Biochemist: The target is a NIPSNAP family containing protein from Rhodococcus.

Target sequence: MIYEIREYVAVPGKLSAIIDFFTNHTARMFKRYDMELISAGHTLIGEHSFGELVYTVRFANLAELENKWSQMLADPEWQQAFAAAESDGPLIRTMRRRVIDGSSIEEAP

Starting nanobody: EVQLVESGGGLVQAGGSLRLSCVASGINIKGLTLAWYRQPPGNERDWVATISPGGTFYADSVKGRFTVSRDNAKNTLYLQMNSLEPEDTATYYCWDLHWDIWGQGTLVTVSS

Computed backbone of the complex, before any changes:
């Protein structure tokens, strides 16, 4: 299995809007497209404390990751929700992602 | 392979105009959030403009002078830069939010 970690640094004052968008729209889209959310939270201690949403999604492989994200991004309901959330300006200042291979650590058959 | 390739940079006199292009391949930019950043010589990379499903947004230093747009048919992001000032001298990068992909940059030099 592979895991994608996404770290979204909010525009100052927009963290609550990012959390609301995630809770009301993104998580629902993950269920619609069968994307397994492993964890989600905002950073309490560390770089970008109280200014960053972090979540992890699990996939079988890179092809599944790309296919499922591409379908979700093309969904008109998600696009309309994101447009509405940014009606007062952008929500996200910067983002970083990493995709890690858990196969050598998780278990042996 | 996903790539973003900037072009259109060059030398221009203050008060002049340039249009930058960012051609995407390997992704469809329709409905995505894309941005322009710039890195002045010896300085950090600064946000310039963003285009998203929610609209277009600009840094205060470029409002009214720069316009971000996209052509979905050509899979290309644009930055129209008018009334250029020497302080606009920088390497300009395009960035895709969702895939976290940067172009290699295009140099803009504004002479006084």
């Amino acid at each position: 299995m592979i895991y994608e970690i996404r770290e979204y640094v909010a525009v100052p004052g927009k963290l609550s809007a990012i959390i609301d968008f995630f809770t009301n729209h993104t998580a629902r889209m993950f269920k619609r497209y069968d994307m397994e959310l492993i964890s989600a939270g905002h950073t309490l201690i560390g770089e970008h404390s109280f200014g960053e949403l972090v979540y992890t999604v699990r996939f079988a492989n890179l092809a599944e990751l790309e296919n499922k994200w591409s379908q979700m991004l093309a969904d008109p309901e998600w696009q309309q929700a994101f447009a509405a959330a940014e009606s007062d300006g952008p929500l996200i200042r910067t983002m970083r992602r990493r995709v890690i291979d858990g196969s050598s650590i998780e278990e042996a058959p | 392979e996903v790539q973003l390739v900037e072009s259109g940079g060059g030398l221009v006199q203050a008060g002049g105009s340039l249009r930058l292009s960012c051609v995407a391949s390997g992704i469809n930019i329709k409905g995505l959030t894309l941005a322009w950043y710039r890195q002045p010589p010896g300085n950090e990379r600064d946000w310039v403009a963003t285009i998203s499903p929610g609209g277009t947004f600009y840094a205060d230093s470029v409002k009214g002078r720069f316009t971000v747009s996209r052509d979905n048919a050509k899979n290309t992001l644009y930055l129209q830069m008018n009334s250029l000032e020497p302080e606009d001298t920088a390497t300009y990068y395009c960035w895709d939010l969702h895939w976290d992909i940067w172009g290699q940059g295009t140099l803009v030099t504004v002479s006084s």

Structural biologist: All structures and binding effects here come from computational prediction, with nothing measured at the bench.

Biochemist: Numbering each chain sequentially, what does the nanobody's Lys30Gly/Leu97Tyr do?

Structural biologist: It ranks worse, so the starting design remains the baseline. In CDR1, glycine gives up a glancing contact with target Gln79. In CDR3, tyrosine meets target Ile92 as leucine does, adding bulk without gaining a partner.

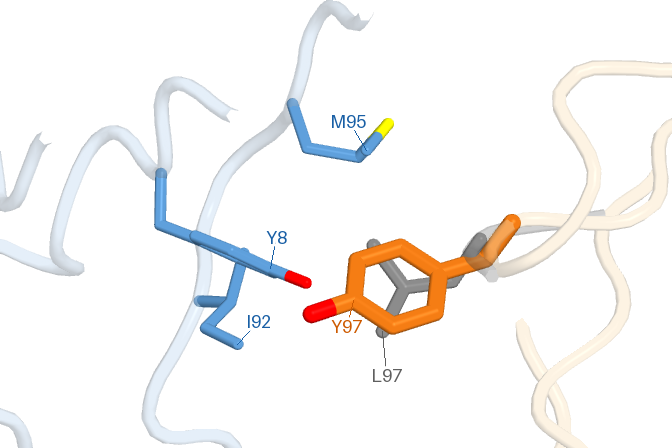
Leu97Tyr near target Tyr8, Ile92 and Met95, with the old side chain gray, the new one orange and target residues blue. Throughout, dashed lines are the polar contacts of just the one model drawn; some don't hold up in repeat predictions, and the text doesn't count them.

Biochemist: What about Gly54Phe/Leu97Val?

Structural biologist: The calculation strongly disfavors it. Gly54 in CDR2 lies just against target Ala83, so a ring might crowd that spot, while valine may fall short of target Ile92. No reliable complex emerges to check either idea.

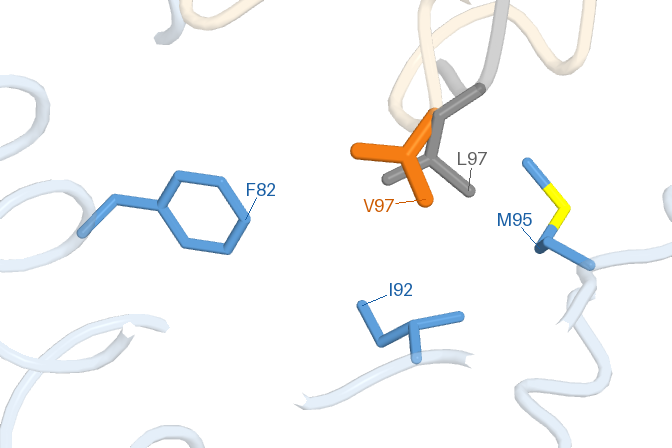
Leu97Val with target Phe82, Ile92 and Met95.

Biochemist: How does Leu32Ile/Pro53Leu/Asp100Asn fare?

Structural biologist: It outperforms in silico and becomes the baseline. In CDR3, Asn100 stays against target Met95 and Arg97 and adds a hydrogen bond to the Met95 backbone, plausibly because an amide can donate one where aspartate cannot. Leu53 keeps target Ala83 and trades Phe82 for Gln79, while Ile32 loses target Leu73. The mutations arrive together, so none earns sole credit.

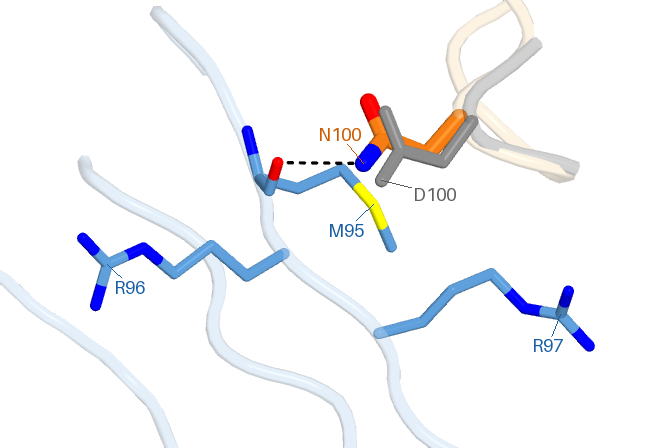
Asp100Asn beside target Met95, Arg96 and Arg97.

Biochemist: And Thr50Val/Leu53Ile/Trp99Phe on that baseline?

Structural biologist: That is predicted to be very damaging. Both CDR2 positions keep their partners, which casts suspicion on CDR3. Trp99 spans target Leu65, Glu66, Trp69 and Arg97, bridging helix and strand, whereas the smaller phenylalanine reaches only Trp69 and Leu73.

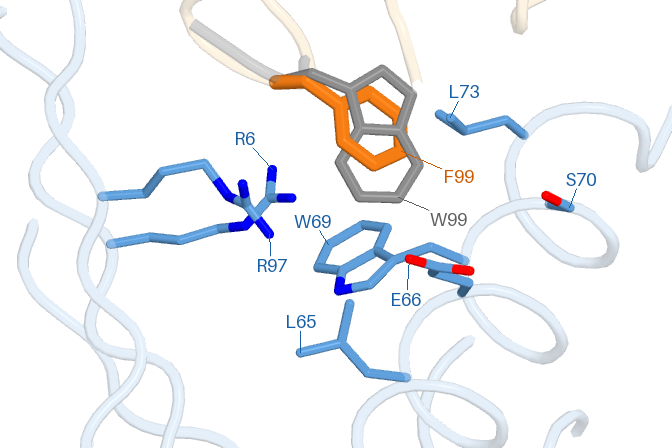
Trp99Phe amid target Leu65, Glu66, Trp69, Leu73 and Arg97.

Biochemist: What comes of Gly54Trp/Phe57Thr?

Structural biologist: It ranks far worse. Phe57 in CDR2 covers the target loop from Asp88 to Pro90. Threonine probably cannot replace that flat surface, and tryptophan may crowd position 54, but the variant's placement is too uncertain to tell.

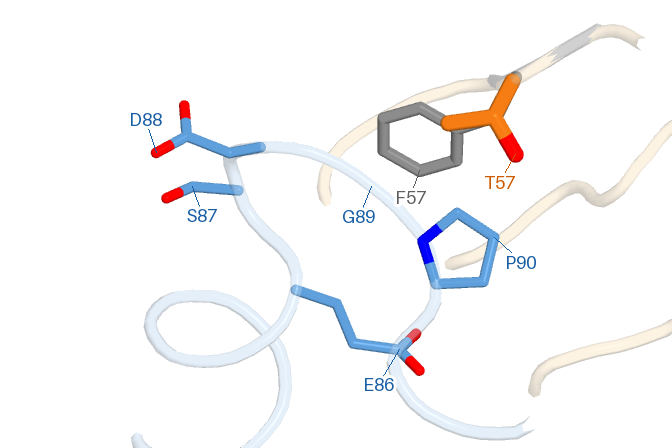
Phe57Thr, overlaid on the baseline's pose, beside target Asp88, Gly89 and Pro90.

Biochemist: What happens with Ile29Tyr/His98Phe?

Structural biologist: The pair is predicted to be helpful and is carried forward. Phe98 retains the backbone hydrogen bond to target Arg6 and rests against Arg6, Trp69 and Leu73, a largely hydrophobic patch that may suit a nonpolar ring. Binder Ile32 now reaches target Leu73, Trp78 and Phe82. Tyr29 has no consistent partner, though it could act indirectly.

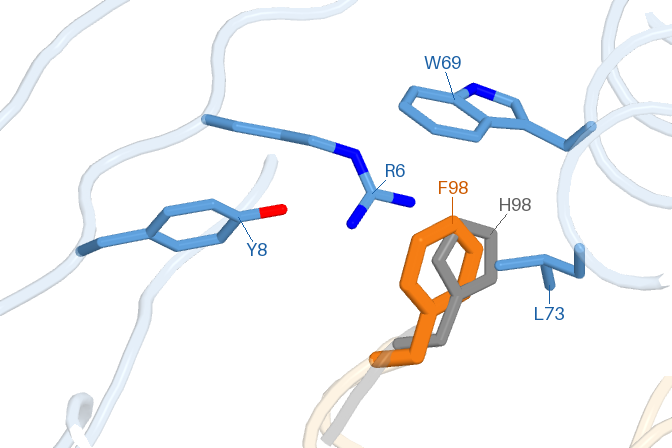
His98Phe with target Arg6, Tyr8, Trp69 and Leu73.

Biochemist: How about Thr50Ser/Gly54Tyr?

Structural biologist: It underperforms badly in silico. Serine, a methyl group smaller, loses target Pro90. Tyr54 gains a hydrogen bond to the backbone of target Ser87, but binder Ser52 loses its bond to target Glu86, and binder Leu53 leaves target Phe82 and Ala83. The gain apparently cannot cover those losses.

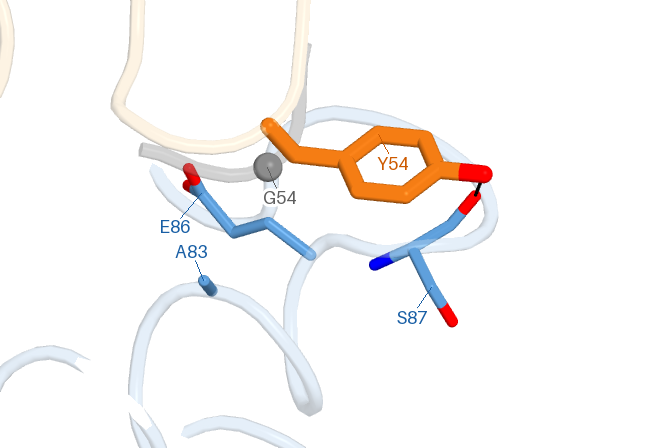
Gly54Tyr near target Ala83, Glu86 and Ser87.

Biochemist: What does the round with Lys30Glu/Ile32Leu/Phe98His show?

Structural biologist: The calculation disfavors it. Position 30 exchanges target Ala74 for a faint touch on Gln79, and Leu32 holds only target Leu73. His98 keeps its backbone bond but shifts from target Trp69 toward Trp78 and Phe82. Thinner CDR1 packing and a more polar ring could both matter.

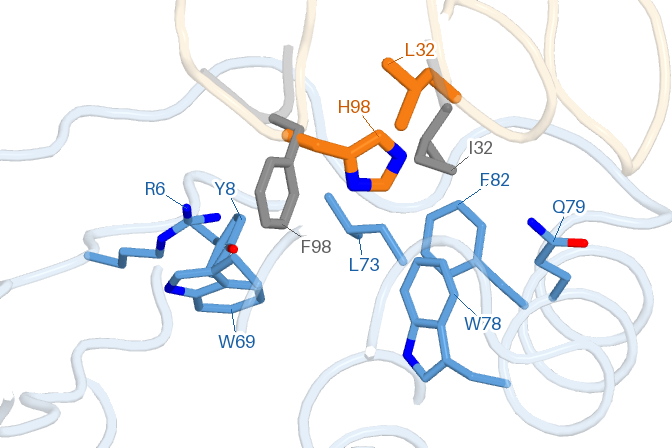
Phe98His and Ile32Leu among target Arg6, Trp69, Leu73, Trp78 and Phe82.

Biochemist: And Ser52Ala/Gly54Ala/Phe98Leu?

Structural biologist: It is predicted to be very harmful. Without a hydroxyl, Ala52 cannot keep the hydrogen bond to target Glu86, although Ala54 now leans on that residue. Leu98 preserves the backbone bond to target Arg6 and touches Leu73 and Trp78, but offers no aromatic face.

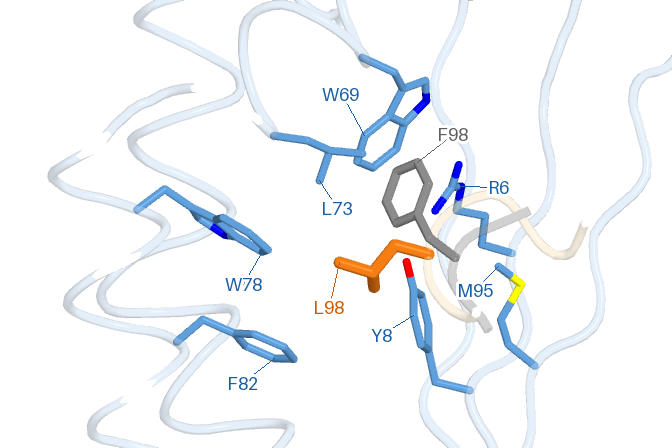
Phe98Leu with target Arg6, Trp69, Leu73 and Trp78.

Biochemist: Where does Gly54Thr/Leu97Tyr land?

Structural biologist: It ranks far worse than the baseline. Tyr97 keeps target Ile92 and swaps Met95 for Tyr8 and Phe82. Meanwhile CDR2 loses contacts with target Pro90 and Phe82, along with the Glu86 hydrogen bond. Either enlarged side chain could be displacing that loop.

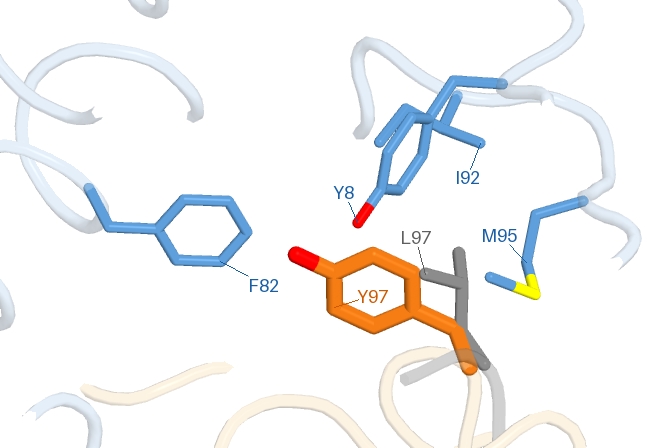
Leu97Tyr among target Tyr8, Phe82, Ile92 and Met95.

Biochemist: What is the verdict on Leu53Gly/Gly54Asp?

Structural biologist: It underperforms in silico. Leu53 lies across target Gln79, Phe82 and Ala83, whereas glycine only grazes Ala83. Asp54 finds no lasting partner, and its charge may sit poorly near target Glu86.

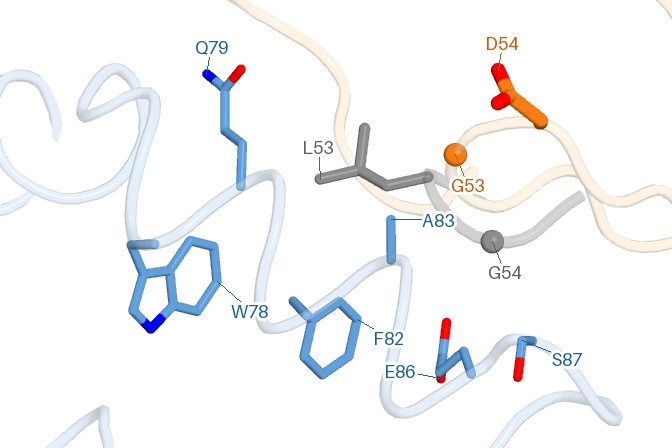
Leu53Gly and Gly54Asp beside target Gln79, Phe82, Ala83 and Glu86.

Biochemist: How does Leu53Phe/Phe98Tyr compare?

Structural biologist: The calculation heavily disfavors it. Phe53, despite its size, loses target Phe82. Tyr98 keeps the backbone bond but leaves target Trp69 for Tyr8, Trp78 and Phe82, while binder Trp99 loses target Leu65 and Arg97. The added hydroxyl may be awkward in these hydrophobic surroundings.

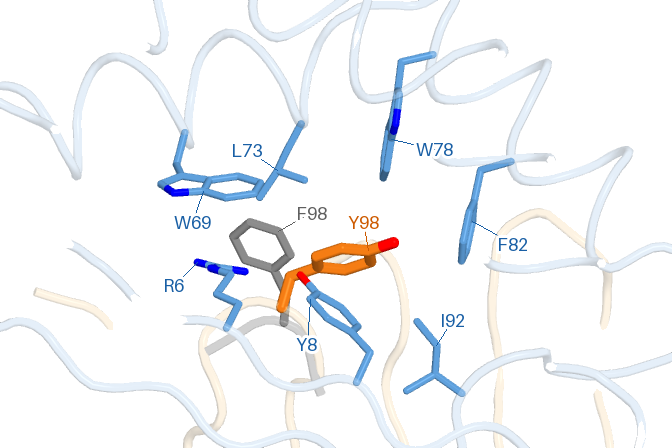
Phe98Tyr with target Arg6, Tyr8, Trp69, Trp78 and Phe82.

Biochemist: What about Gly54Phe/Asn100Gly?

Structural biologist: This pair is predicted to be severely damaging. Gly100 forfeits the hydrogen bond to the backbone of target Met95 and most of the packing there. Phe54 merely brushes target Ala83, and CDR2 again loses contacts with target Pro90 and Phe82.

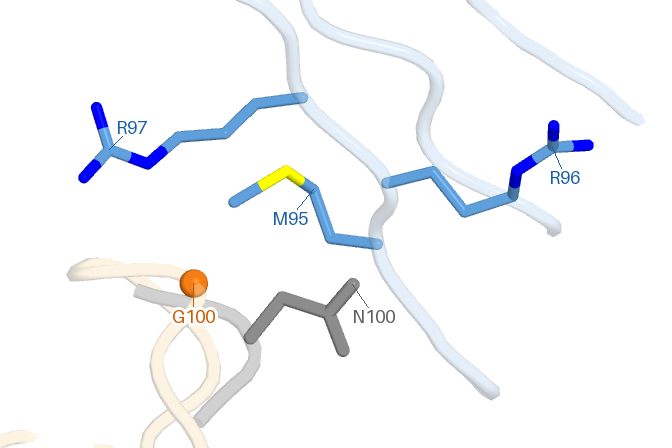
Asn100Gly beside target Met95, Arg96 and Arg97.

Biochemist: And Leu97His/Phe98Tyr?

Structural biologist: It ranks much worse. His97 retains target Ile92 but trades Met95 for Tyr8, Tyr98 moves off target Trp69, and binder Ile32 loses target Leu73. Both mutations bring polar groups into a greasy region, where shedding their water is probably costly.

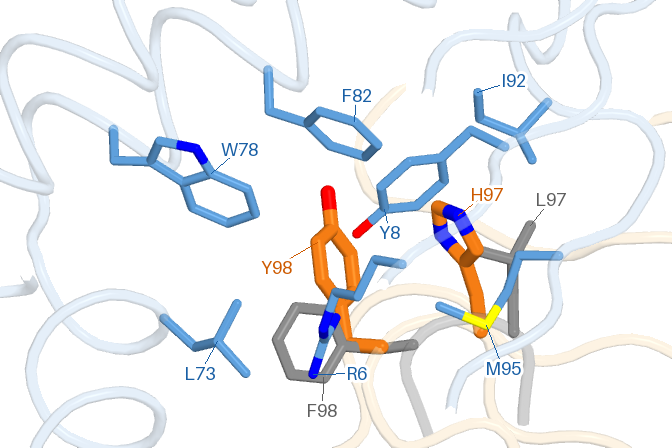
Phe98Tyr and Leu97His amid target Tyr8, Leu73, Trp78, Phe82, Ile92 and Met95.

Biochemist: What does Lys30Gly/Ile32Leu do?

Structural biologist: It is predicted to be harmful. Gly30 loses target Ala74, and Leu32 keeps target Leu73 but not Trp78 or Phe82. Isoleucine's branching may fit this baseline better, though both rounds that restore leucine also remove Lys30.

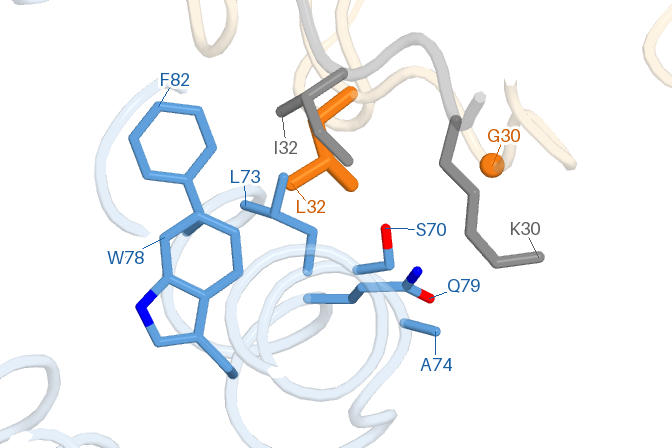
Ile32Leu and Lys30Gly near target Leu73, Ala74, Trp78 and Phe82.

Biochemist: What does Gly31Leu/Gly55Lys do?

Structural biologist: It is predicted to be advantageous and becomes the baseline. Neither glycine has a regular partner, but Lys55 in CDR2 forms a hydrogen bond to the backbone of target Ala83, near a helix end where carbonyls can welcome a donor. Leu31 stays unengaged, yet may reshape CDR1, since binder Tyr29 now meets target Glu66 and Ser70. Binder Phe98 shifts from target Trp69 toward Trp78, and binder Ile32 loses target Phe82. Either mutation could be responsible.

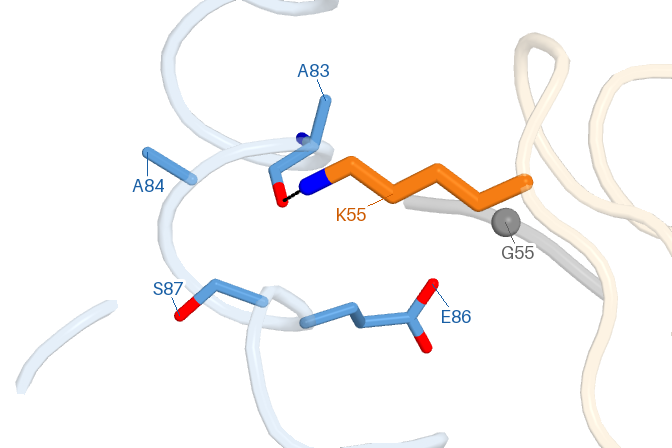
Gly55Lys with target Ala83, Ala84, Glu86 and Ser87.

Biochemist: How does Thr50Leu/Trp95Thr turn out?

Structural biologist: It underperforms sharply in silico. Leu50 still meets target Pro90, but at the base of CDR3, the small Thr95 loses tryptophan's contact with target Thr94. Binder Lys55 also loses its hydrogen bond and binder Leu97 leaves target Ile92, suggesting a wider disturbance.

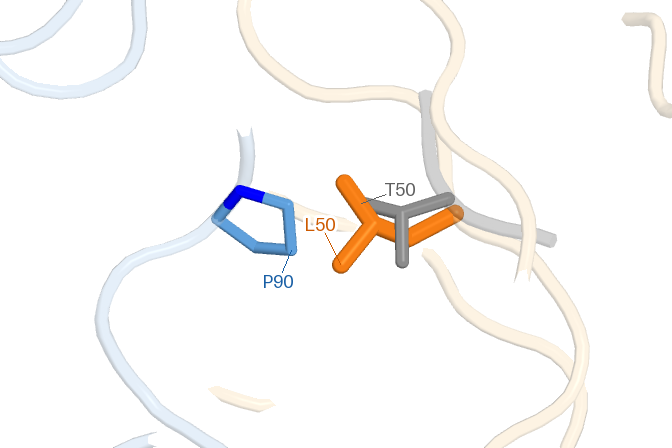
Thr50Leu beside target Pro90.

Biochemist: And Ser52Arg/Asn100Ile?

Structural biologist: The calculation strongly disfavors it. The mutations replace the side chains that bond to target Glu86 and the Met95 backbone. Arginine may be too long despite its complementary charge, and isoleucine's side chain cannot hydrogen bond. Without a trustworthy model of the complex, that remains conjecture.

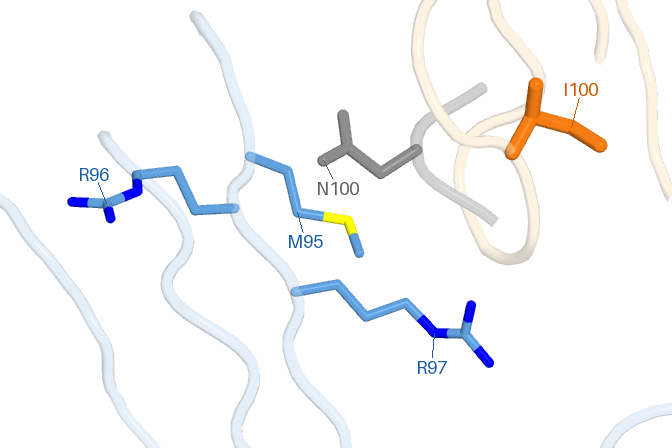
Asn100Ile near target Met95, Arg96 and Arg97.

Biochemist: Which design comes out best overall?

Structural biologist: The one carrying Ile29Tyr/Gly31Leu/Leu32Ile/Pro53Leu/Gly55Lys/His98Phe/Asp100Asn. It ranks far better than the start, and its interface is predicted with confidence.

Its sequence: EVQLVESGGGLVQAGGSLRLSCVASGINYKLITLAWYRQPPGNERDWVATISLGKTFYADSVKGRFTVSRDNAKNTLYLQMNSLEPEDTATYYCWDLFWNIWGQGTLVTVSS

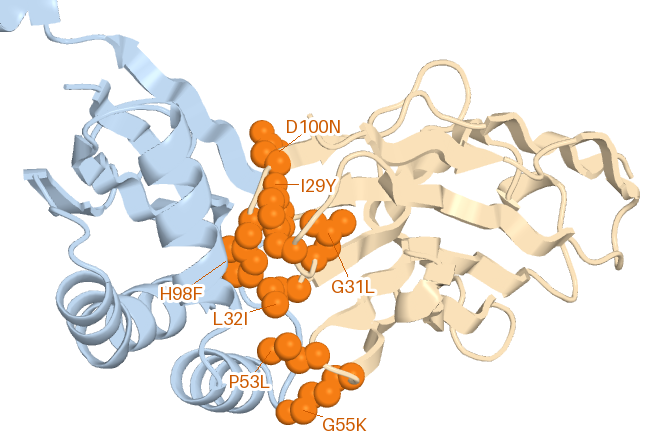
The whole final complex, with the target pale blue, the binder pale orange and side chains that differ from the start as orange spheres.

Biochemist: So what does this target want from a binder?

Structural biologist: The predictions favor a hydrophobic CDR3 spanning the target's helices and strands. That means Trp95 on target Thr94, an aliphatic Leu97 on target Ile92 and Met95, a nonpolar ring at 98 among target Leu73, Trp78 and Phe82, and a broad Trp99 against target Glu66, Trp69 and Leu73. Around this core, binder Tyr29, Ile32 and Leu53 cover the helices, while binder Thr50 and Phe57 meet target Pro90.

They also favor well-placed hydrogen bonds: from Ser52 to target Glu86, from the backbone at 98 to target Arg6, and from framework Tyr37, Lys55 and Asn100 to the target backbone at Arg93, Ala83 and Met95, respectively.

Because the mutations come in groups, advice on any single position is an inference. Still, the predictions argue against polar rings at 97 or 98, shrinking Phe57, Trp95 or Trp99, and giving up Ser52 or Asn100. They also favor leaving Gly54 alone, since every variant that gives it a side chain ranks worse.